User: How can a small helical protein grip a surface where greasy side chains lie among charged and polar ones? The target is an RteC domain-containing protein from Bacteroidales, possibly just one domain of it, and the binder is a 70-residue minibinder.

Target: MELFSIRIQRTFQLVSTVQREYLHSQLNSLKYFFDQNLDFYQYYRSRATHLDTYYFVRYKSNFRLCLDCNFLDKDPAFSTGFDYKVAKILSNEMLRIYLNRQLQLLDRKTQIAEIRTSLSDFSLKWTGSKSEAIEWGYGLFAAKSLNYGNATIKEIMAFIEAAFGIELGDYYRTYLSLKNRKKDRTAFFTFIVEQLQKRMDDDNL

Starting binder: MLSEDEKLKIIDIAEAIIKKARKSNGEEAYEEFKKLVSDSARYDYVSNKHIALIFAQLYQVIIGQWRLAQ

Computed backbone of the complex, before any changes:
Amino acid sequence: MELFSIRIQRTFQLVSTVQREYLHSQLNSLKYFFDQNLDFYQYYRSRATHLDTYYFVRYKSNFRLCLDCNFLDKDPAFSTGFDYKVAKILSNEMLRIYLNRQLQLLDRKTQIAEIRTSLSDFSLKWTGSKSEAIEWGYGLFAAKSLNYGNATIKEIMAFIEAAFGIELGDYYRTYLSLKNRKKDRTAFFTFIVEQLQKRMDDDNL
Amino acid sequence: MLSEDEKLKIIDIAEAIIKKARKSNGEEAYEEFKKLVSDSARYDYVSNKHIALIFAQLYQVIIGQWRLAQ
Repeated sequence: MELFSIRIQRTFQLVSTVQREYLHSQLNSLKYFFDQNLDFYQYYRSRATHLDTYYFVRYKSNFRLCLDCNFLDKDPAFSTGFDYKVAKILSNEMLRIYLNRQLQLLDRKTQIAEIRTSLSDFSLKWTGSKSEAIEWGYGLFAAKSLNYGNATIKEIMAFIEAAFGIELGDYYRTYLSLKNRKKDRTAFFTFIVEQLQKRMDDDNL
Repeated sequence: MLSEDEKLKIIDIAEAIIKKARKSNGEEAYEEFKKLVSDSARYDYVSNKHIALIFAQLYQVIIGQWRLAQ
């Protein structure tokens, strides 16, 4: 059991390291492109049009003026040298969002694995719905029952995922769904109260 | 220019489309992505050629990350 746990932890650490290095490498590539194309970024963001003929009209003389473009990587019938830069700006904006989210997900997985290792001697499984687990976690946050009220939602959800071996997904969206219900917005807590009181009543018989 | 919310939506859908299409060539995934962008995007100064270039770059990075996550 200890050797098996060590091998699993070491494998997870190696995979996480490779993934993290890939994500940072891609982010650095975005920054490098930005640094090398600052003048075009400033033109693009200013929404100026005074150079649109120079940047976006296809003719051979523009290639001489665009010697900083690698036009060998472009289809000559497809675009000018600056059409590629526009596409790159737009994709880089989306890639920055994607890459940062992947880093956040990787950090969450690392945190869950560390908690799960600490709890390896306990075998409790959550057999209720994920929305019930999320409601419970938000209830603990609202009651300020953890870390003298200083526990974050992120910490509480990571603990629940690790302790019960479940994946909660986007728990903020689930919370919003619960908050916006027309009827009992805390249906799981209502159920818990009813079942506990019933047990107490039954124990008195 | 797209808002932050529109960018997030496009990224989420693009990731799902690309991962779903991992066994097929990228052509079917590109056509789904093109419909997504043309329905909601403001690319008055950006042609369908730019959409193809954007998809190709997103495809390479997302597929690369997906393969490392296996």

Advisor: It has to cover the greasy patches while giving buried polar groups partners to replace water. Here binder helices 1 and 3 lie against a largely helical site that includes the target's Y22, M94, L95 and Y98, with salt bridges to its E93 and R101. All structures and binding effects here are computed, not measured. Each mutant is compared with the reference, meaning the best design so far.

User: True or false: M1L with V61Y would cost the binder some of its binding.

Advisor: True, the predicted loss is large. In the reference, binder M1 rests on the target's Y44, while V61 in helix 3 sits against the target's Q26 and L95 and makes a backbone hydrogen bond to Y22. The mutant has no reliable pose. Tyrosine may be too bulky for valine's place, but the pairing prevents blaming either mutation alone.

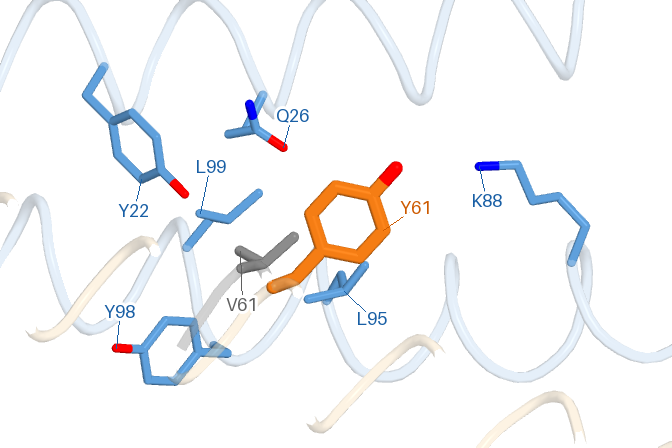
V61Y laid onto the reference pose near Y22, Q26 and L95, with the old side chain gray, the new one orange and target residues blue. Dashes in these pictures mark polar contacts in a single prediction; some don't hold up in repeat predictions, and the text doesn't count them.

User: Does L53V tend to improve or spoil binding?

Advisor: It seems to do neither in the predictions. Leucine, in helix 3, lies against the target's F78 and A87. Valine keeps A87 and trades F78 for L72, Y84 and K88, so a smaller hydrophobic residue apparently finds comparable packing. The reference stays.

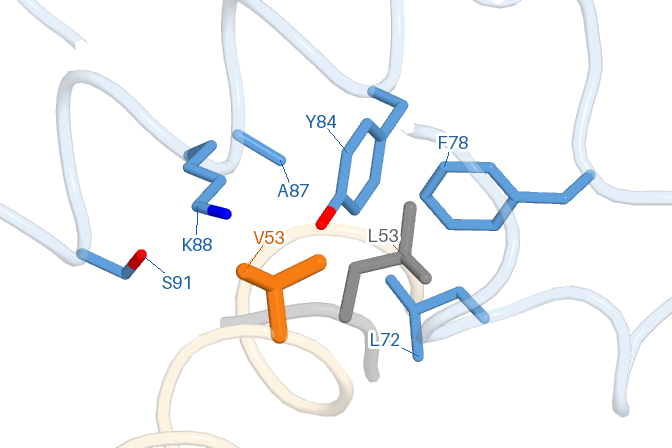
L53V with the target's L72, F78, Y84, A87 and K88.

User: What happens to binding if we go with M1S?

Advisor: Predicted binding gets weaker. Methionine at the binder's tip touches the target's Y44, whereas small, polar serine finds no lasting partner. Binder Q57 also leaves the target's S91. The lost packing may outweigh a new salt bridge between binder E15 and target R101.

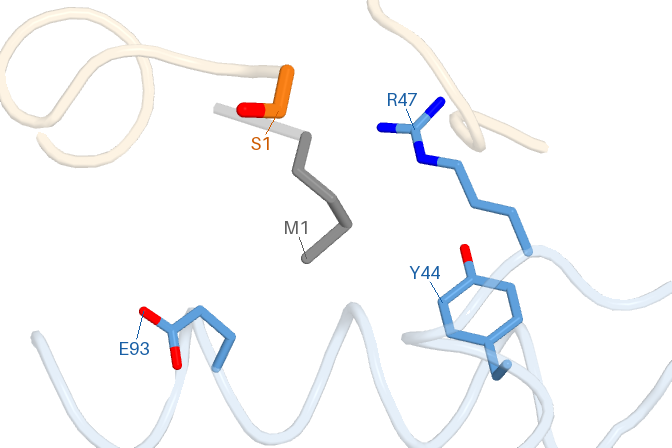
M1S with the target's Y44, R47 and E93.

User: Is E15R with I62L likely to be harmful?

Advisor: Yes, it is predicted to be very harmful. Binder E15 in helix 1 only grazes the target's Y98 and Q102, while I62 in helix 3 presses on Y98. No dependable pose emerges for the mutant. Arginine could repel the target's nearby R101, or leucine could fit Y98 poorly, and the pair leaves both possibilities open.

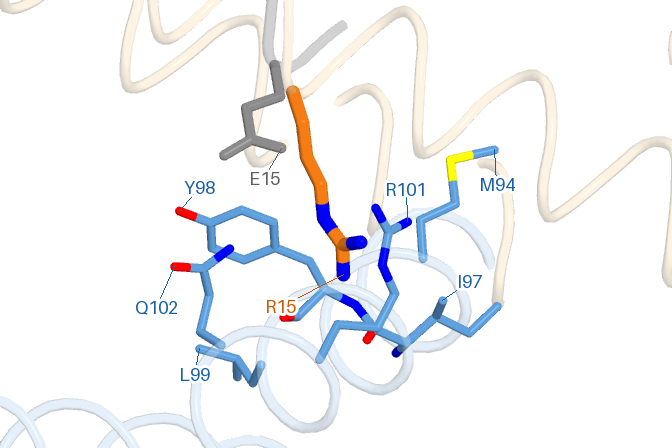
E15R laid onto the reference pose near the target's Y98, R101 and Q102.

User: True or false: A69R would weaken binding.

Advisor: False, predicted binding is about the same. Alanine, near the end of helix 3, just brushes the target's Q19, and arginine brings a positive charge near its K109. Binder E15 gains polar bonds to the target's Y98 and R101, while some helix 3 packing is lost. These effects may cancel, and the reference stays.

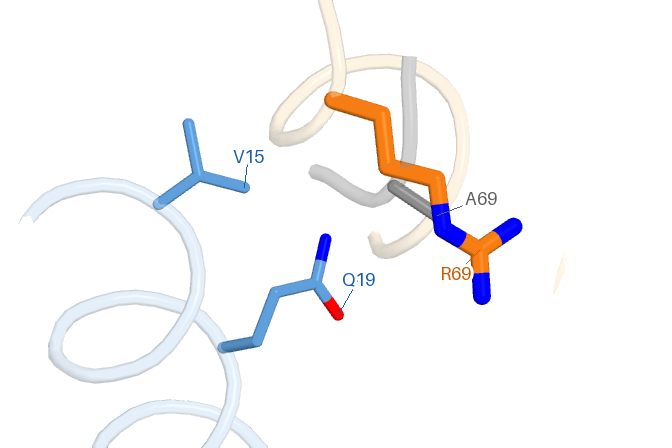
A69R with the target's V15 and Q19.

User: Would I11V with Q65N tend to improve or spoil binding?

Advisor: It tends to improve it in the model. In helix 1, valine keeps isoleucine's contacts with the target's M94 and Y98 and adds I97. In helix 3, glutamine lies against the target's Y22, L23 and Q102. The shorter asparagine still touches Y22 and L23, and hydrogen bonds to Q19, Y98 and Q102. Its amide seems well placed among those polar groups, though neither mutation can take the credit alone. Both carry forward into the new reference.

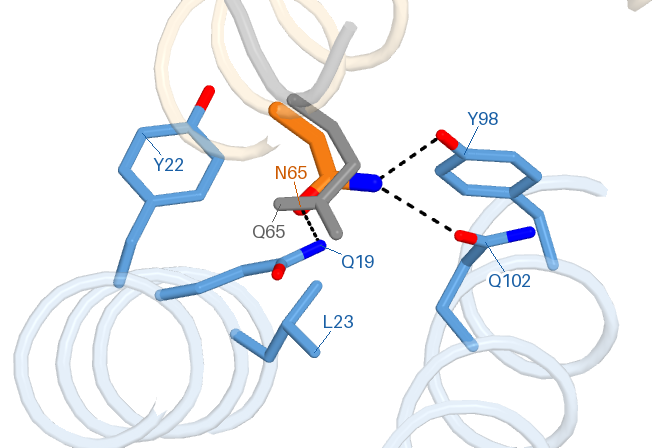
Q65N with the target's Q19, Y22, L23, Y98 and Q102.

User: What does binding do with D44F and Q60H together?

Advisor: It gets weaker, according to the prediction. Binder D44, in a loop, forms a salt bridge with the target's R47, which uncharged phenylalanine cannot replace. At position 60 in helix 3, both glutamine and histidine hardly reach the target's Y22. The binder also shifts its pose. Losing the charge pair is a plausible cause, but histidine may contribute.

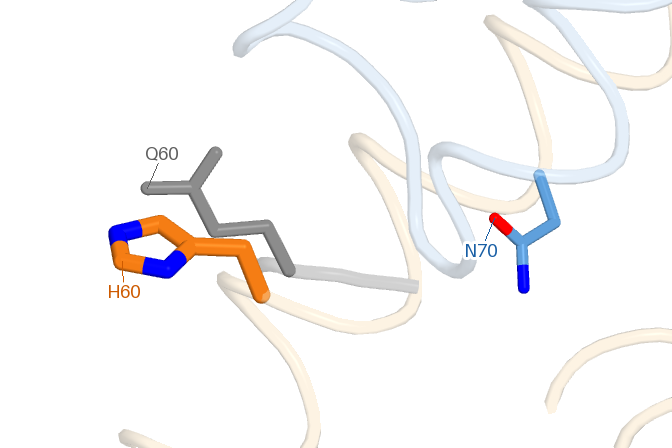
Q60H with the target's N70.

User: Is G64P likely to harm binding?

Advisor: No, it is predicted to be beneficial. Glycine in helix 3 scarcely touches the target's Y22, whereas proline packs against it. Binder Q57 gains contact with the target's A87 and a hydrogen bond to the K88 backbone, although binder K7 loses its salt bridge to E93. Proline often disrupts helices, but near this helix's end its ring may supply useful surface at a tolerable cost. G64P joins the reference.

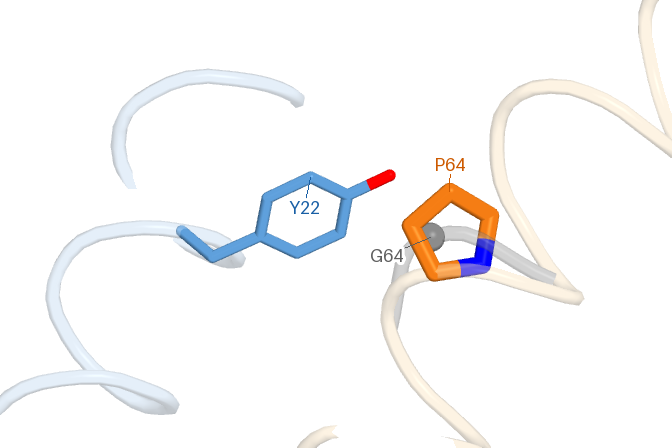
G64P with the target's Y22.

User: True or false: V61M would cost the binder some binding.

Advisor: True, and the predicted loss is large. Methionine keeps valine's contacts with the target's Q26 and L95 and reaches L99, but the backbone hydrogen bond to Y22 disappears. Binder P64 also leaves Y22, and Q57 loses the target's A87 and K88. A longer side chain may push helix 3 out of place, which would also fit the result with tyrosine here.

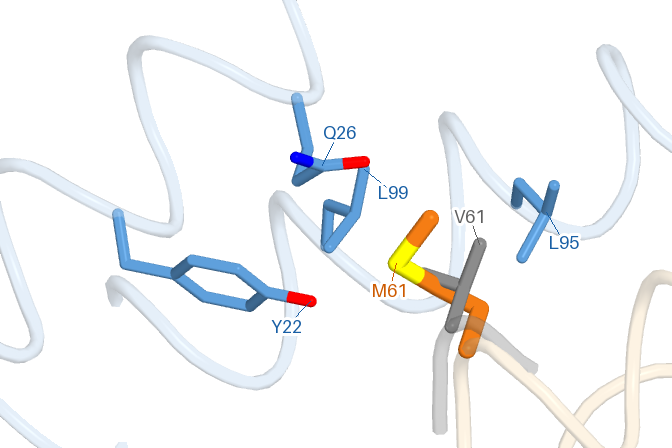
V61M with the target's Y22, Q26, L95 and L99.

User: Does Q60P tend to help or spoil binding?

Advisor: It is predicted to spoil it badly. In the current reference, binder Q60 hydrogen bonds to the target's N70 and the backbone of C69. Proline loses those bonds and only skims Y22, while binder N65 loses its hold on the target's Q19, Y22 and Y98. The missing amide probably matters, and proline deeper within the helix may also distort it.

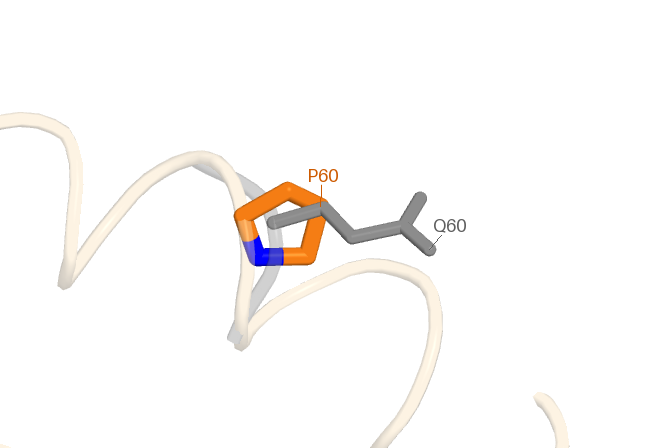
Q60P, with the old binder laid onto the new pose and no target residue close enough to draw.

User: What happens if we go with Y59M?

Advisor: Nothing really; predicted binding is roughly unchanged. Tyrosine in helix 3 leans on L67 in a target loop, and methionine makes no stable target contact. That packing therefore seems dispensable. The reference stays.

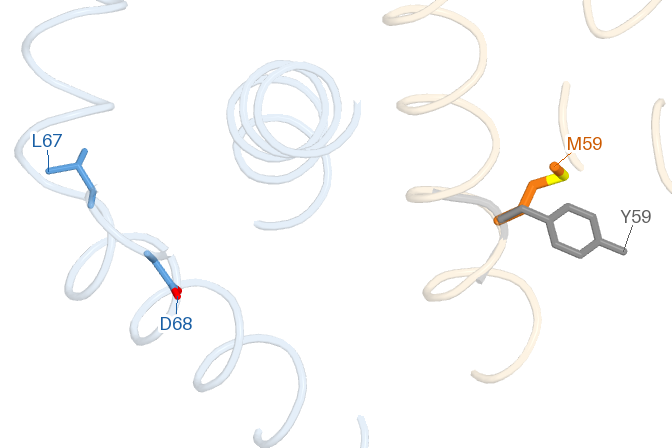
Y59M with the target's L67 and D68.

User: Is L53K with P64I likely to be harmful?

Advisor: Yes, the predicted harm is severe. Binder L53 now nestles among the target's L72, D73, F78, D83 and A87, and P64 rests on Y22. The mutant cannot be placed with confidence. Burying lysine's charge could be costly despite the nearby aspartates, and isoleucine may not reproduce proline's fit, but their effects cannot be separated.

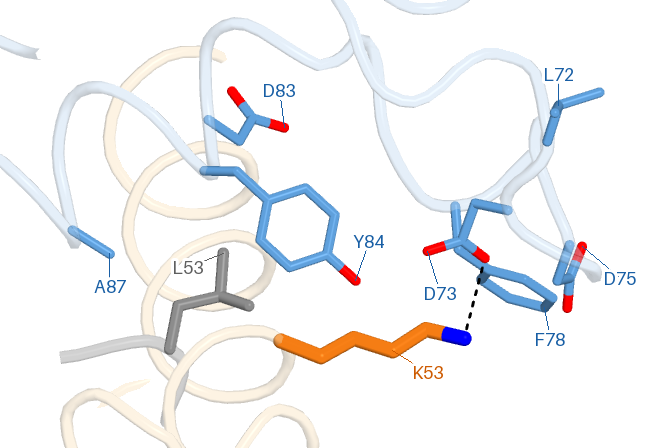
L53K with the target's L72, D73, F78, D83 and A87.

User: True or false: Y59F would reduce binding.

Advisor: True, the model loses binding. Phenylalanine lacks only tyrosine's hydroxyl, yet it gives up the target's L67. Binder V11, Y43 and Q57 lose packing too, while M1 and K7 gain contacts. Methionine also lost L67 without a predicted penalty, so that contact does not explain the result.

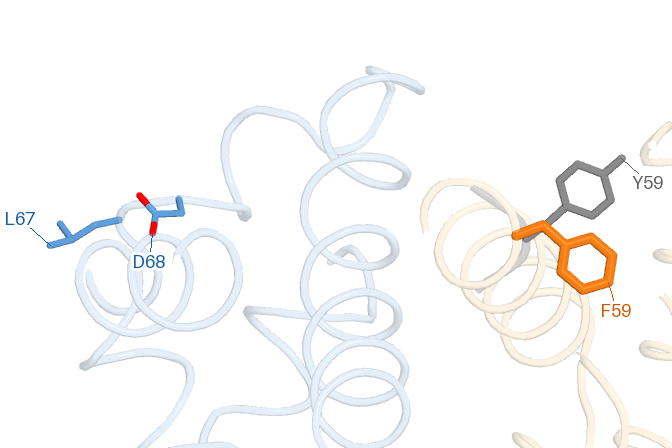
Y59F with the target's L67 and D68.

User: Would N48S tend to improve or spoil binding?

Advisor: It tends to spoil it, and heavily, in the prediction. Neither asparagine nor serine at this early helix 3 position holds onto the target. Yet the pose moves, binder K49 loses packing against the target's D83, and Q57 loses A87 and K88. Asparagine might help set up the helix, but its contacts offer no explanation.

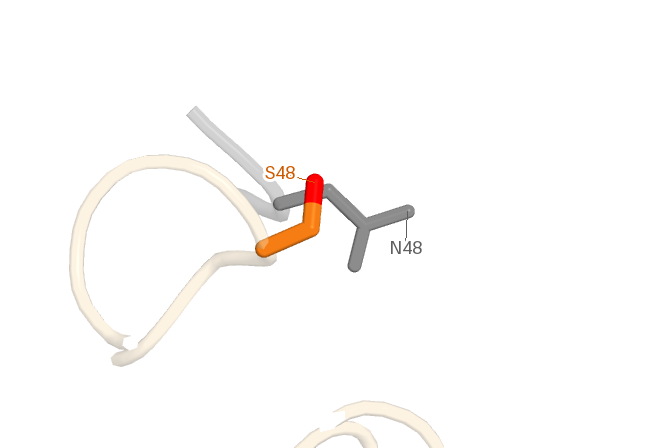
N48S, with no target residue close enough to draw.

User: What happens to binding with Q60L?

Advisor: Predicted binding gets much weaker. Leucine cannot make glutamine's hydrogen bonds to the target's C69 and N70, and it only grazes Y22. The pose shifts, with binder Y43 leaving the target's L90 and Q57 leaving A87 and K88. Since leucine suits helices well, this suggests that the lost amide matters here and with proline, apart from any helix distortion.

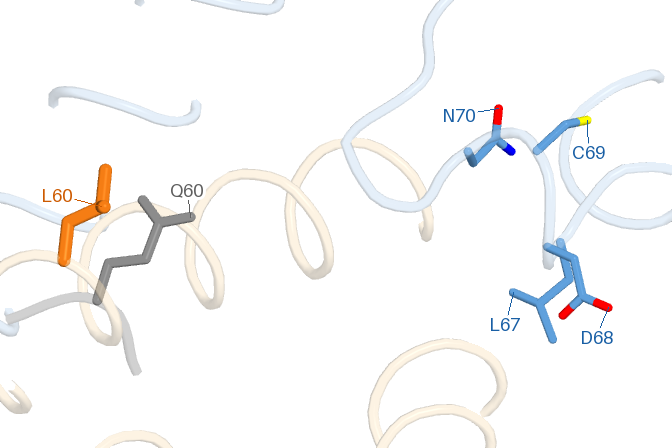
Q60L with the target's L67, D68, C69 and N70.

User: Is A52I likely to be harmful?

Advisor: No, it is predicted to be neutral. Alanine in helix 3 touches F63 in a target loop, while the larger isoleucine keeps no consistent target contact. This contact seems to contribute little, and the reference stays.

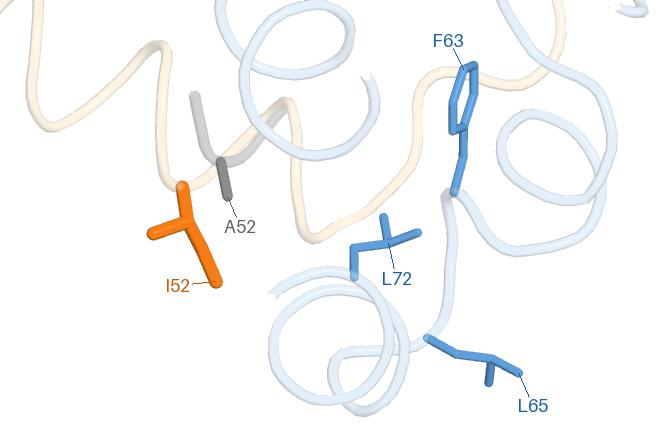
A52I with the target's F63, L65 and L72.

User: True or false: L53A with L58F would cost binding.

Advisor: True, predicted binding falls sharply. Alanine gives up leucine's broad packing and only brushes the target's F78 and A87. Further along helix 3, phenylalanine keeps the target's M94 and L95 but loses S91. The binder shifts, breaking hydrogen bonds from its H50 to the target's D83 and from its Q57 to the K88 backbone. A cavity at 53, crowding at 58, or both could be responsible.

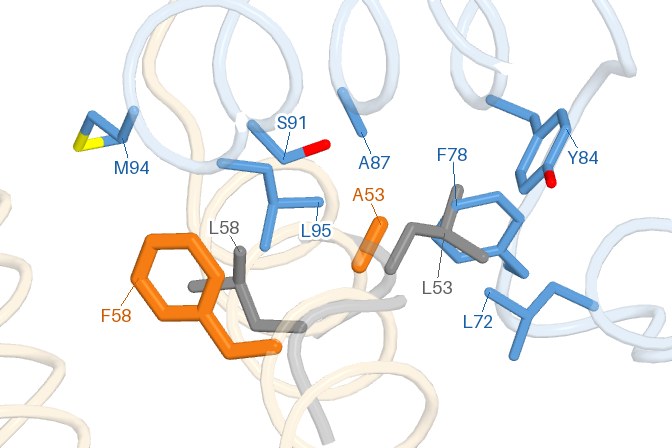
L53A and L58F with the target's F78, A87, S91, M94 and L95.

User: Which design comes out best, and what does this target want from a binder?

Advisor: The best carries I11V, Q65N and G64P. It is predicted to bind far better than the starting design, with a confidently modelled interface.

Final binder: MLSEDEKLKIVDIAEAIIKKARKSNGEEAYEEFKKLVSDSARYDYVSNKHIALIFAQLYQVIIPNWRLAQ

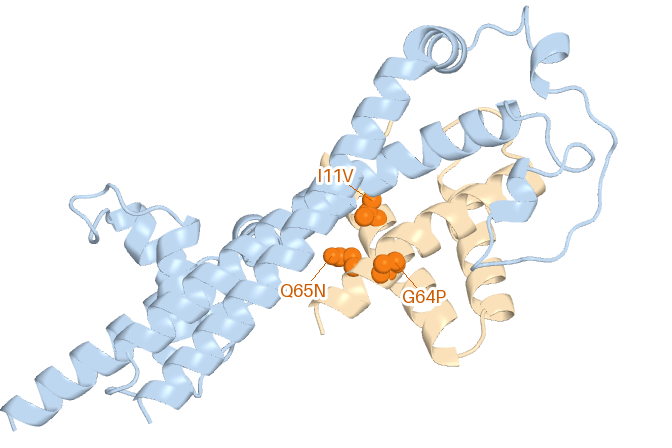
The final complex, with the target pale blue, the binder pale orange and side chains that differ from the start as orange spheres.

The predictions favor a closely fitted hydrophobic face on helix 3. Binder L53 sits by the target's L72, F78 and A87, and valine is tolerated there in the starting design. Binder I54, L58 and I62 cover the target's stretch from A87 to Y98, and position 61 favors compact valine against Q26 and L95. Binder P64 and L68 rest on the target's Y22, while V11 in helix 1 covers its M94, I97 and Y98.

Around that face, the predictions favor matched polar side chains. Binder Q60 bonds to the target's C69 and N70, Q57 to its K88 backbone and S91, and N65 to its Q19, Y98 and Q102. Binder K49 and H50 engage the target's D83, and D12 pairs with its R101.

They disfavor longer side chains at binder position 61, nonpolar ones at 60, serine at 1 or 48, and phenylalanine at 59. Lysine or alanine at 53, arginine at 15 and removal of the charge at 44 also look risky, though each appears only alongside another mutation. Binder positions 52 and 69 seem more forgiving, but added bulk there brings no predicted gain.